Target: AsnC family protein from Tropicibacter, a sequence that may be one domain of it: MTCVFIQIRCKPGTAYRVAGDIALREIHSELYSTSGEYDLLVKLYIPEGEDVGKYINDQLLDIEGIERTLTTLTFRAF
Starting antibody Fv, with each chain numbered sequentially from its own first residue: VH: QVKLVESGGGVVQPGRSLRLSCEASGFTSSVYFRHWVRQAPGKGLEWVAVIDEDAEYLYYADSVKGRFTISRDNSKNTVFMQMDSLRAEDTAVYYCHRKDIGERGYFWYWGQGTLVTVSS VL: DIQMTQSPSTLSASVGDRVTITCRASQSVSNFLAWYQQKAGKAPKLLIYKGSYLKSGVPSRFSGSGSETDFTLTISSLQPDDVATYYCQQDKYKTRTFGQGTKVEIK

Predicted complex (target, then binder):
Amino acid sequence: MTCVFIQIRCKPGTAYRVAGDIALREIHSELYSTSGEYDLLVKLYIPEGEDVGKYINDQLLDIEGIERTLTTLTFRAF
Amino acid sequence: QVKLVESGGGVVQPGRSLRLSCEASGFTSSVYFRHWVRQAPGKGLEWVAVIDEDAEYLYYADSVKGRFTISRDNSKNTVFMQMDSLRAEDTAVYYCHRKDIGERGYFWYWGQGTLVTVSS
Amino acid sequence: DIQMTQSPSTLSASVGDRVTITCRASQSVSNFLAWYQQKAGKAPKLLIYKGSYLKSGVPSRFSGSGSETDFTLTISSLQPDDVATYYCQQDKYKTRTFGQGTKVEIK
């Protein structure tokens, strides 16, 4: 499994509804609300051999209220 | 090691109530959702309800909405389902179900089920 | 609610046969589809998640395909241990609808 972090900026007033919609898909290992430019932080494990961009698009990005995302790939856990 | 154990099943008359419990043990990850799934004798699987870790997101199948209430006590790592106004069609084995997702993959956990019989 | 329709309801085949079970959703579920195997008196066992990913420890003769509304579970060479009832389930939406099941038997 490949670990990826996604920061999500939500439409104003929608962050908790968007968080609930993400949570219901049960695609995440961790999900947090955050301060700053982004509203949510999602930790995903992606099956080996997947196109990471396509996987995230198919699993997450059709949720209403997502305005912007920033994806961080990881290479190694310490 | 990790396991889910359902309890609280029994035989009751229509219109009565039962309270089911699902106790979890041996889990080390935070997972938002615990599900109830039921199966009437000789019939298929039916999803019933779900609750998240903080009891913020609760959802029910239409067939039980307004009659069943899911809740949890995290100090006991236990999810409850209060079943009111029971009907004959609620007769089923009730399973507790949980999904974990981590570095090693996806893990689905099911309890062994508890039988609820609603009959005159 | 999203309806999940499995076909066939019952299937009888010989050991070694290729077996195909279909599942149709009443609206798109993307690839949020799981396949379960259930043997009599036991809890369901996951075979396939996200339409096509084989659960660790499941024999490689099982495979899943499809997306959106039309999904298929395939057993490439039926074995006696595969006698069971098979269910699809969508998990895109809050109501986690199951198909009605397909009972697989050996001739």

All structures and binding effects described here are computed predictions, and none has been tested by experiment.

### Trial 1: heavy-chain F33V and Y57F, light-chain K55S

Heavy-chain F33, in CDR-H1, packs against the target's A23, L24 and E26. Heavy-chain Y57, in CDR-H2, rests on G20 and hydrogen-bonds to the backbone of Y16. Light-chain K55, in CDR-L2, has no steady target contact. The triple mutant is computed to be favorable, so all three mutations carry forward into the new parent. V33 keeps only the E26 contact, while F57 spreads over Y16, A19, G20, A23 and L24. Losing the tyrosine hydroxyl may suit this largely nonpolar patch, but the three mutations are not separated. S55 still touches nothing steadily.

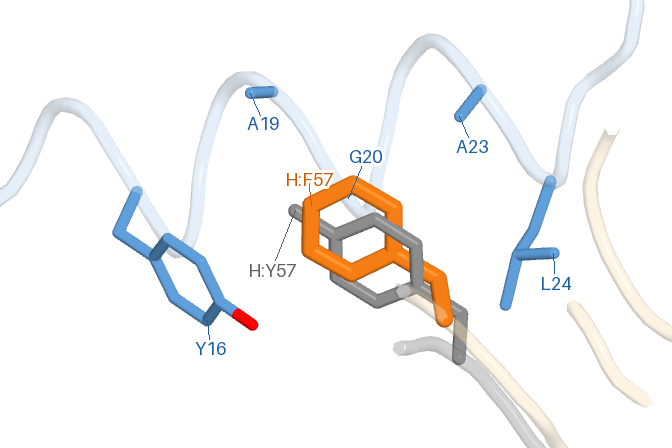
Heavy-chain Y57F beside the target's Y16, A19, G20, A23 and L24, with the old side chain in gray, the new one in orange and the target's residues in blue. Throughout, dashed lines are the polar contacts of just the one model drawn; the discussion ignores those that don't recur across predictions.

### Trial 2: light-chain S30G, Y53K and K94P

In the parent, light-chain S30 (CDR-L1) makes only marginal contact with the target's D58. Y53 (CDR-L2) packs on P47 and E50 and hydrogen-bonds to E50. K94 (CDR-L3) forms a salt bridge with D21 and lies against L24. Together the mutations are expected neither to help nor to hurt, and the parent stays. K53 keeps the P47 and E50 contacts and pairs its positive charge with acidic E50. P94 still covers L24 but, being uncharged, gives up the salt bridge. These changes may offset one another.

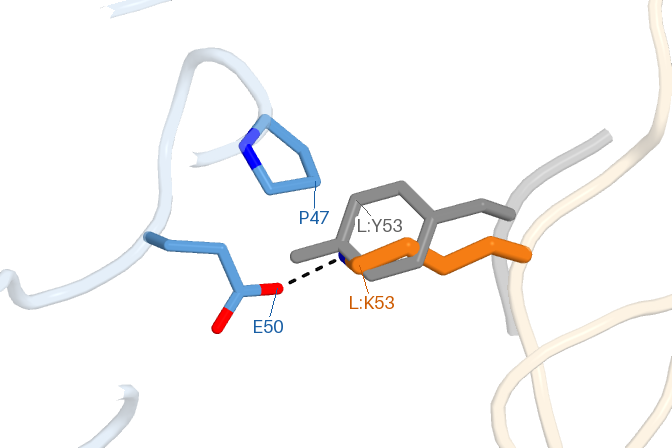
Light-chain Y53K beside the target's P47 and E50.

### Trial 3: heavy-chain F57N

This single mutation tests the CDR-H2 phenylalanine that lies across the target's Y16, A19, G20, A23 and L24. Predicted affinity is essentially unchanged, and F57 remains in the parent. N57 packs only on L24, and the nearby heavy-chain E56 loses its hydrogen bond to Y16. Elsewhere, heavy-chain Y59 now packs on L24, and the backbones of heavy-chain E103 and the target's M1 hydrogen-bond. These gains may compensate for the small, polar asparagine's reduced coverage.

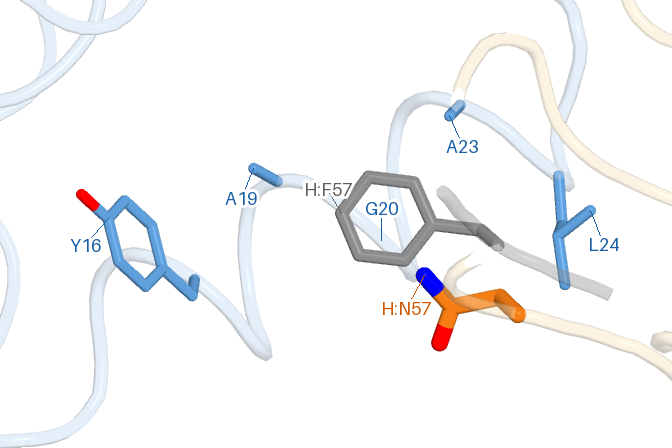
Heavy-chain F57N beside the target's Y16, A19, G20, A23 and L24.

### Trial 4: light-chain F32N

Light-chain F32, in CDR-L1, packs on the target's R25, I27 and Q59. Replacing it with asparagine is computed to be favorable, and because this mutation is alone, the gain belongs to it. N32 joins the parent. It drops the packing and hydrogen-bonds to Q59, a plausible match of polar with polar. Its neighbors shift too: light-chain N31 gains a hydrogen bond to E50, and light-chain K92 gains one to the backbone of D58. The salt bridges from heavy-chain K99 to E26 and light-chain K94 to D21 disappear, so the improvement does not depend on keeping every charged pair.

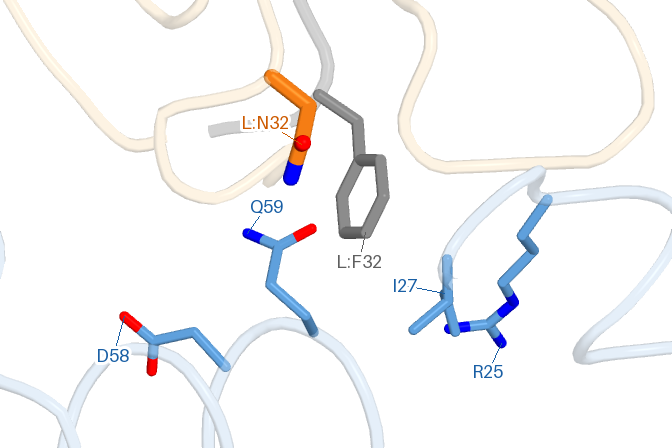
Light-chain F32N beside the target's R25, I27, D58 and Q59.

### Trial 5: heavy-chain G102S

Heavy-chain G102, in CDR-H3, only grazes the target's M1 and Y45. With serine there, the predicted effect on affinity is negligible, and the parent keeps glycine. S102 makes the same marginal contacts, so the small added hydroxyl apparently finds no useful partner.

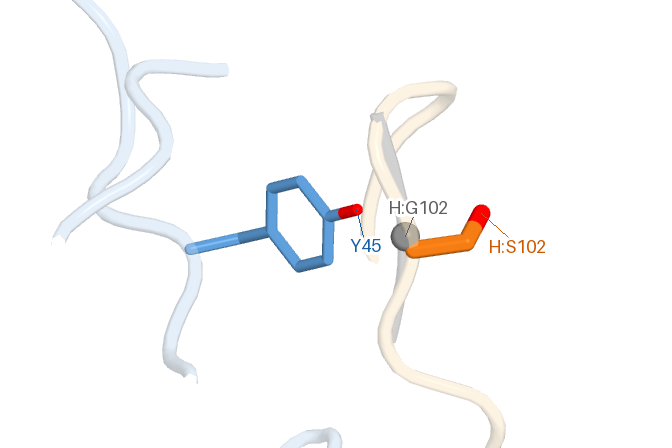
Heavy-chain G102S beside the target's Y45.

### Trial 6: heavy-chain F57L and K99Q, light-chain K94S

F57 covers the target's Y16, A19, G20, A23 and L24. Heavy-chain K99, in CDR-H3, packs on E26, and light-chain K94 packs on L24. This mutant is computed to be strongly unfavorable, and the parent is retained. L57 reaches only G20 and L24; Q99 still packs on E26 and adds a hydrogen bond to its backbone; S94 stays on L24. Heavy-chain E53 and E56 lose their hydrogen bonds to H28 and Y16. Losing these polar contacts may contribute, but the trial cannot assign the damage to one mutation.

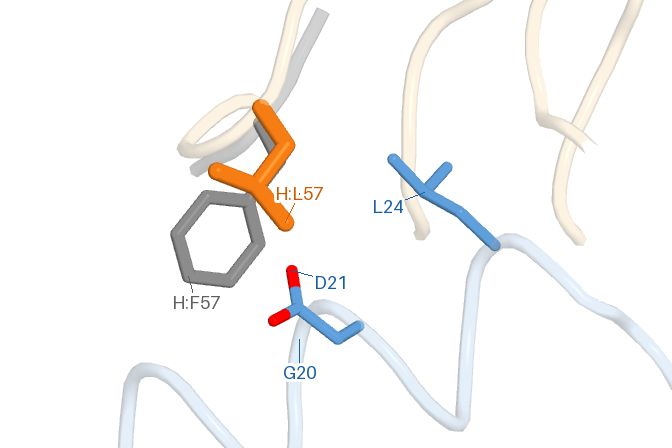
Heavy-chain F57L beside the target's G20, D21 and L24, with the old binder laid onto the new pose.

### Trial 7: heavy-chain F57L and Y106N, light-chain Y93F

F57 again starts with its broad contact across Y16, A19, G20, A23 and L24. Heavy-chain Y106, in CDR-H3, packs on the target's M1 and hydrogen-bonds to Y55, while light-chain Y93, in CDR-L3, packs on R25. Predicted affinity is much lower, so none of the mutations is kept. L57 contacts G20 and L24, N106 hardly meets M1, and F93 has no steady contact. The E53–H28 and E56–Y16 hydrogen bonds are lost here as well. Asparagine lacks tyrosine's aromatic ring, which may explain the weaker M1 contact, though the overall loss is shared among three mutations.

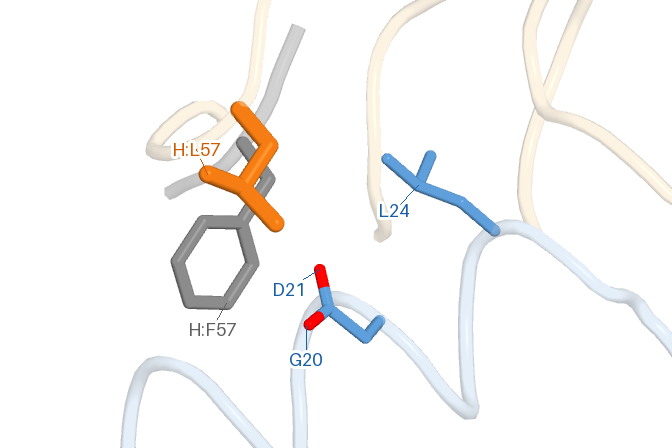
Heavy-chain F57L beside the target's G20, D21 and L24, with the old binder laid onto the new pose.

### Trial 8: heavy-chain V33Y, V50Y and L58I

Heavy-chain V33 packs on the target's E26 and V50, in CDR-H2, on L24; L58, also in CDR-H2, makes slight contact with L24. The combination is expected to hurt, and the parent stands. Y50 packs on L24 and E26 and hydrogen-bonds to the backbone of A23, yet Y33 and I58 have no steady contact. E53 also loses H28, and F57 loses L24. Two bulky tyrosines may disturb the surrounding fit, despite the new contacts at position 50.

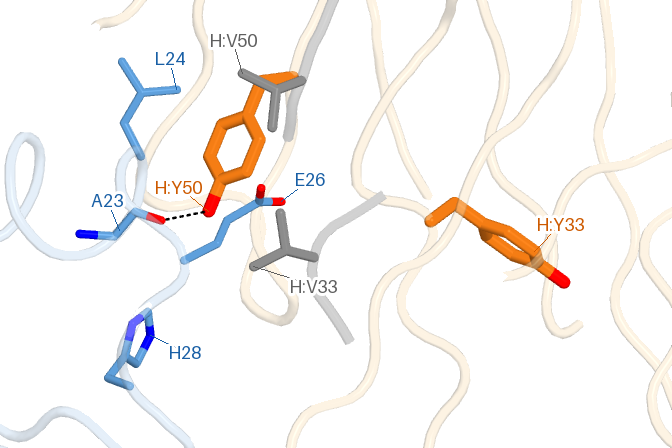
Heavy-chain V50Y and V33Y beside the target's A23, L24, E26 and H28.

### Trial 9: heavy-chain F57Y and L58T, light-chain S30Y

F57 spans Y16, A19, G20, A23 and L24; L58 lightly touches L24; and light-chain S30 now packs on the target's D58. Predicted affinity stays level, leaving the parent unchanged. Y57 keeps most of the phenylalanine's packing, loses A23 and hydrogen-bonds to the backbone of Y16. T58 and Y30 preserve their predecessors' contacts. Tyrosine's similar aromatic ring probably accounts for the retained coverage at position 57.

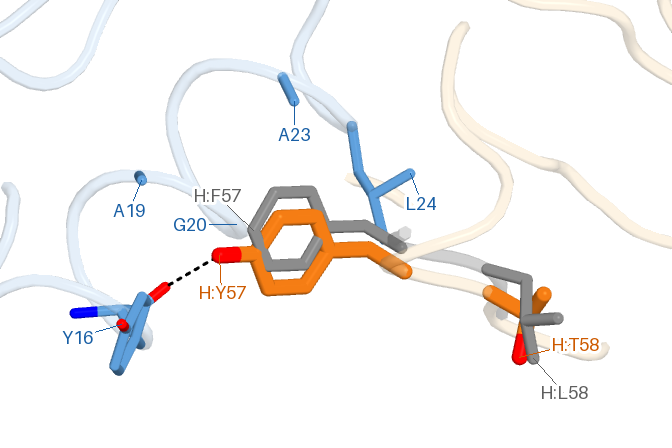
Heavy-chain F57Y and L58T beside the target's Y16, A19, G20, A23 and L24.

### Trial 10: heavy-chain V33L, E56Y and F57W

V33 packs on E26, and F57 on Y16, A19, G20, A23 and L24. Heavy-chain E56, in CDR-H2, packs on the target's Y16 and hydrogen-bonds to it through both backbone and side chain. The triple mutant is computed to be unfavorable; the parent remains in place. L33 adds packing on L24, Y56 only packs on Y16, and W57 touches A19, G20 and A23. E53 loses H28 once more. The larger tryptophan may fit this patch less well than phenylalanine, but the mutations cannot be judged separately.

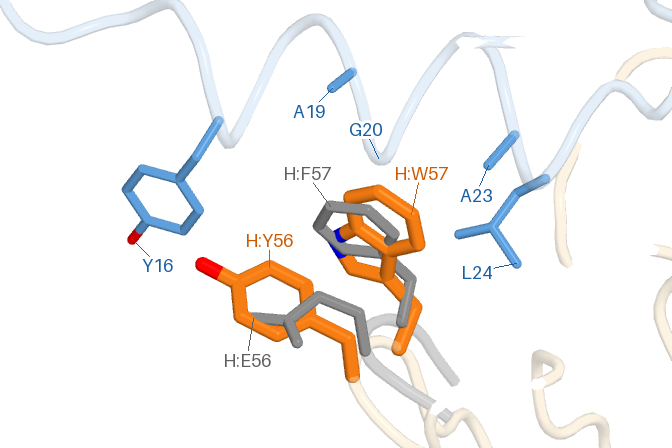
Heavy-chain F57W and E56Y beside the target's Y16, A19, G20, A23 and L24.

### Trial 11: heavy-chain Y59F and G105L, light-chain Y53W

Heavy-chain Y59, in CDR-H2, lightly meets the target's L24, and G105, in CDR-H3, lightly meets M1. Light-chain Y53 packs on P47 and E50 and hydrogen-bonds to E50. Predicted affinity is lower, and the parent is kept. F59 changes little, L105 has no steady contact, and W53 packs on P47 and E48 while still hydrogen-bonding to E50. Heavy-chain Y106 loses its hydrogen bond to Y55, a possible contributor to the result.

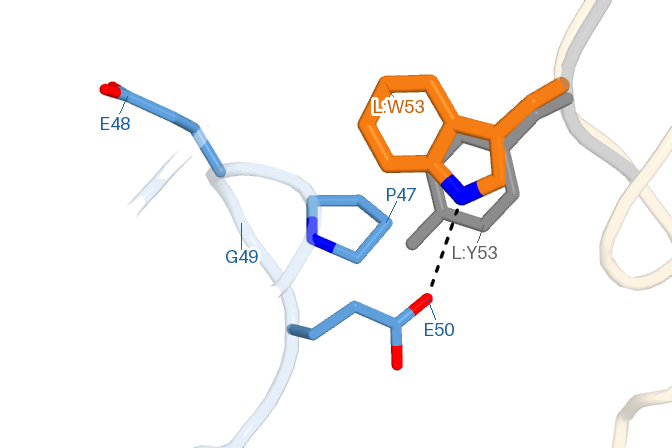
Light-chain Y53W beside the target's P47, E48, G49 and E50.

### Trial 12: heavy-chain S29F, light-chain S30A and N31S

Heavy-chain S29, in CDR-H1, has no steady target contact. Light-chain S30 packs on D58, and N31 hydrogen-bonds to the target's E50 and Q59. This mutant is expected to perform about as well as the parent, which is retained. F29 remains without a steady contact and A30 still packs on D58, but S31 loses both hydrogen bonds. Why that loss costs nothing overall is not clear from the contacts.

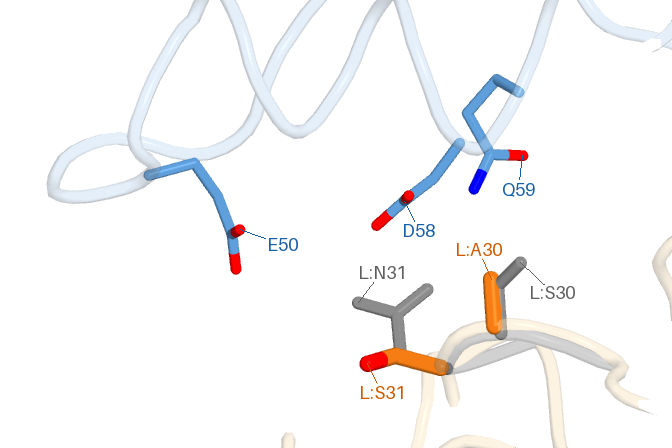
Light-chain S30A and N31S beside the target's E50, D58 and Q59.

### Trial 13: heavy-chain E53L and Y106R, light-chain K94G

Heavy-chain E53 packs on and hydrogen-bonds to the target's H28. Y106 packs on M1 and hydrogen-bonds to Y55, and light-chain K94 packs on L24. The mutations together are expected to hurt badly, so the parent stays. L53 has no steady contact, as its nonpolar side chain cannot hydrogen-bond to H28. R106 packs on P47 and Y55 and hydrogen-bonds to Y55, but leaves M1; G94 scarcely meets L24. Light-chain R96 and Y93 also lose contacts with R25, so no single cause stands out.

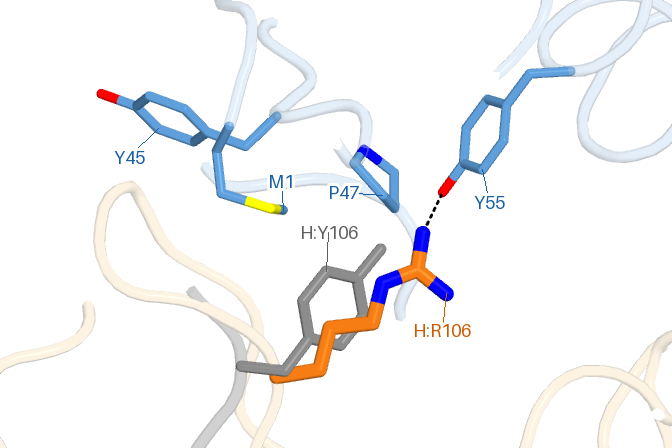
Heavy-chain Y106R beside the target's M1, Y45, P47 and Y55.

### Trial 14: heavy-chain D52S, L58T and K99L

D52, in CDR-H2, lightly touches A23 and L24; L58 does the same with L24; and K99 packs on the target's E26. The mutant is computed to be favorable, and all three mutations enter the parent. S52 and T58 make the same slight contacts, and L99 still packs on E26. Heavy-chain I101 now packs on S29 and Y45, and Y106 adds a hydrogen bond to the backbone of Y45. These CDR-H3 gains may explain the improvement, though credit cannot be divided among the mutations.

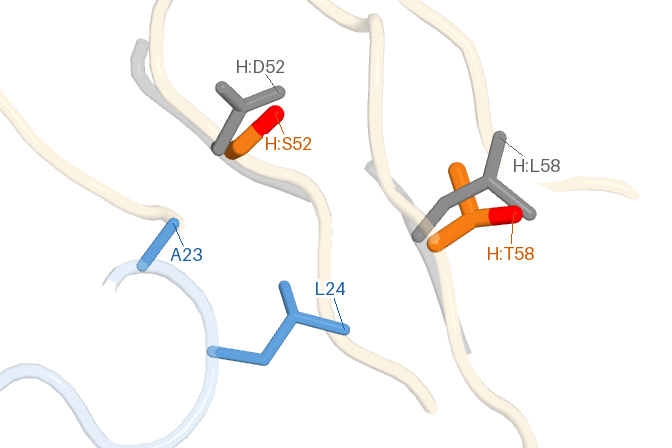
Heavy-chain D52S and L58T beside the target's A23 and L24.

### Trial 15: heavy-chain V50L, E53D and E103Q

V50 packs on L24, E53 hydrogen-bonds to H28, and heavy-chain E103, in CDR-H3, packs on the target's Y45. Predicted affinity is far lower, and the parent is unchanged. L50 and Q103 retain their packing, but D53 only skims H28. Aspartate keeps the negative charge on a shorter side chain, which may weaken that contact; the other two mutations could also contribute.

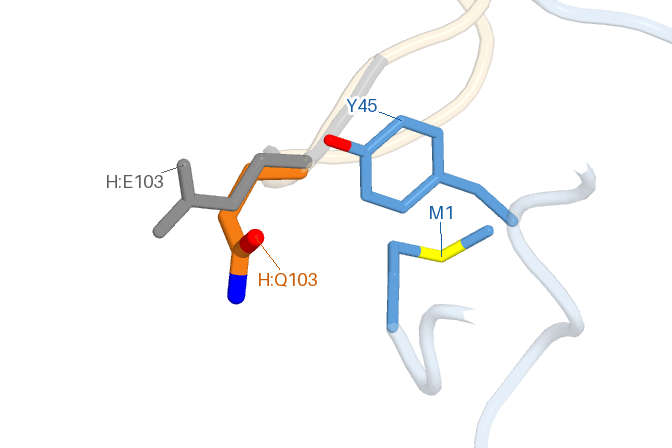
Heavy-chain E103Q beside the target's M1 and Y45.

### The final design

The best design is the mutant from trial 14, with predicted affinity far higher than the start's. It carries heavy-chain F33V, D52S, Y57F, L58T and K99L, and light-chain F32N and K55S.

Final sequence: VH: QVKLVESGGGVVQPGRSLRLSCEASGFTSSVYVRHWVRQAPGKGLEWVAVISEDAEFTYYADSVKGRFTISRDNSKNTVFMQMDSLRAEDTAVYYCHRLDIGERGYFWYWGQGTLVTVSS VL: DIQMTQSPSTLSASVGDRVTITCRASQSVSNNLAWYQQKAGKAPKLLIYKGSYLSSGVPSRFSGSGSETDFTLTISSLQPDDVATYYCQQDKYKTRTFGQGTKVEIK

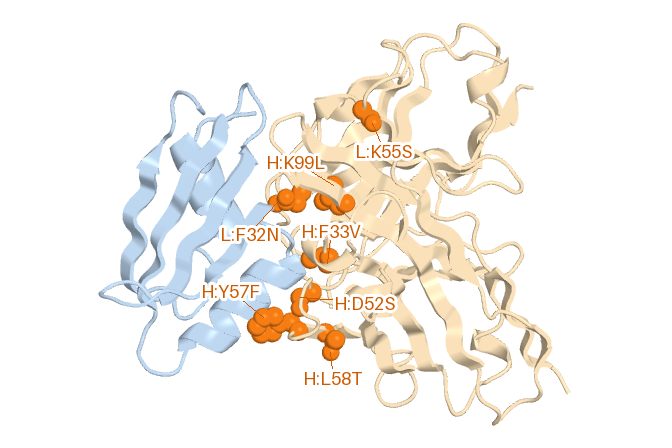
The whole final complex, with the target in pale blue, the binder in pale orange and the side chains that differ from the start as orange spheres.

### What this target wants from a binder

The predictions favor a heavy chain that covers the target's Y16–L24 helix surface and also reaches H28. At heavy-chain 57, an aromatic ring gives broad coverage, but asparagine alone is predicted to do equally well, so the ring is not strictly required. Leucine there appears only in two strongly unfavorable combinations, which is a reason for caution rather than proof.

Glutamate at heavy-chain 53 looks worth keeping. Every mutant that loses its hydrogen bond to H28 is predicted to be worse, although other changes always accompany that loss. Tyrosine at heavy-chain 106, which meets M1 and Y55, also merits protection: both replacements fall in poor combinations. At heavy-chain 33 and 50, the predictions favor compact valine over the larger side chains tried, again only in combination. Leucine at heavy-chain 99 can pack on E26 without a charge.

On the light chain, the clearest lesson is asparagine at position 32, a polar partner for Q59 that outperforms phenylalanine on its own. Position 30 tolerates several side chains. At position 53, tyrosine or lysine can engage E50, while tryptophan appears only in an unfavorable combination. Above all, the predictions favor judging a mutation by what happens to its neighbors as well as by its own contacts.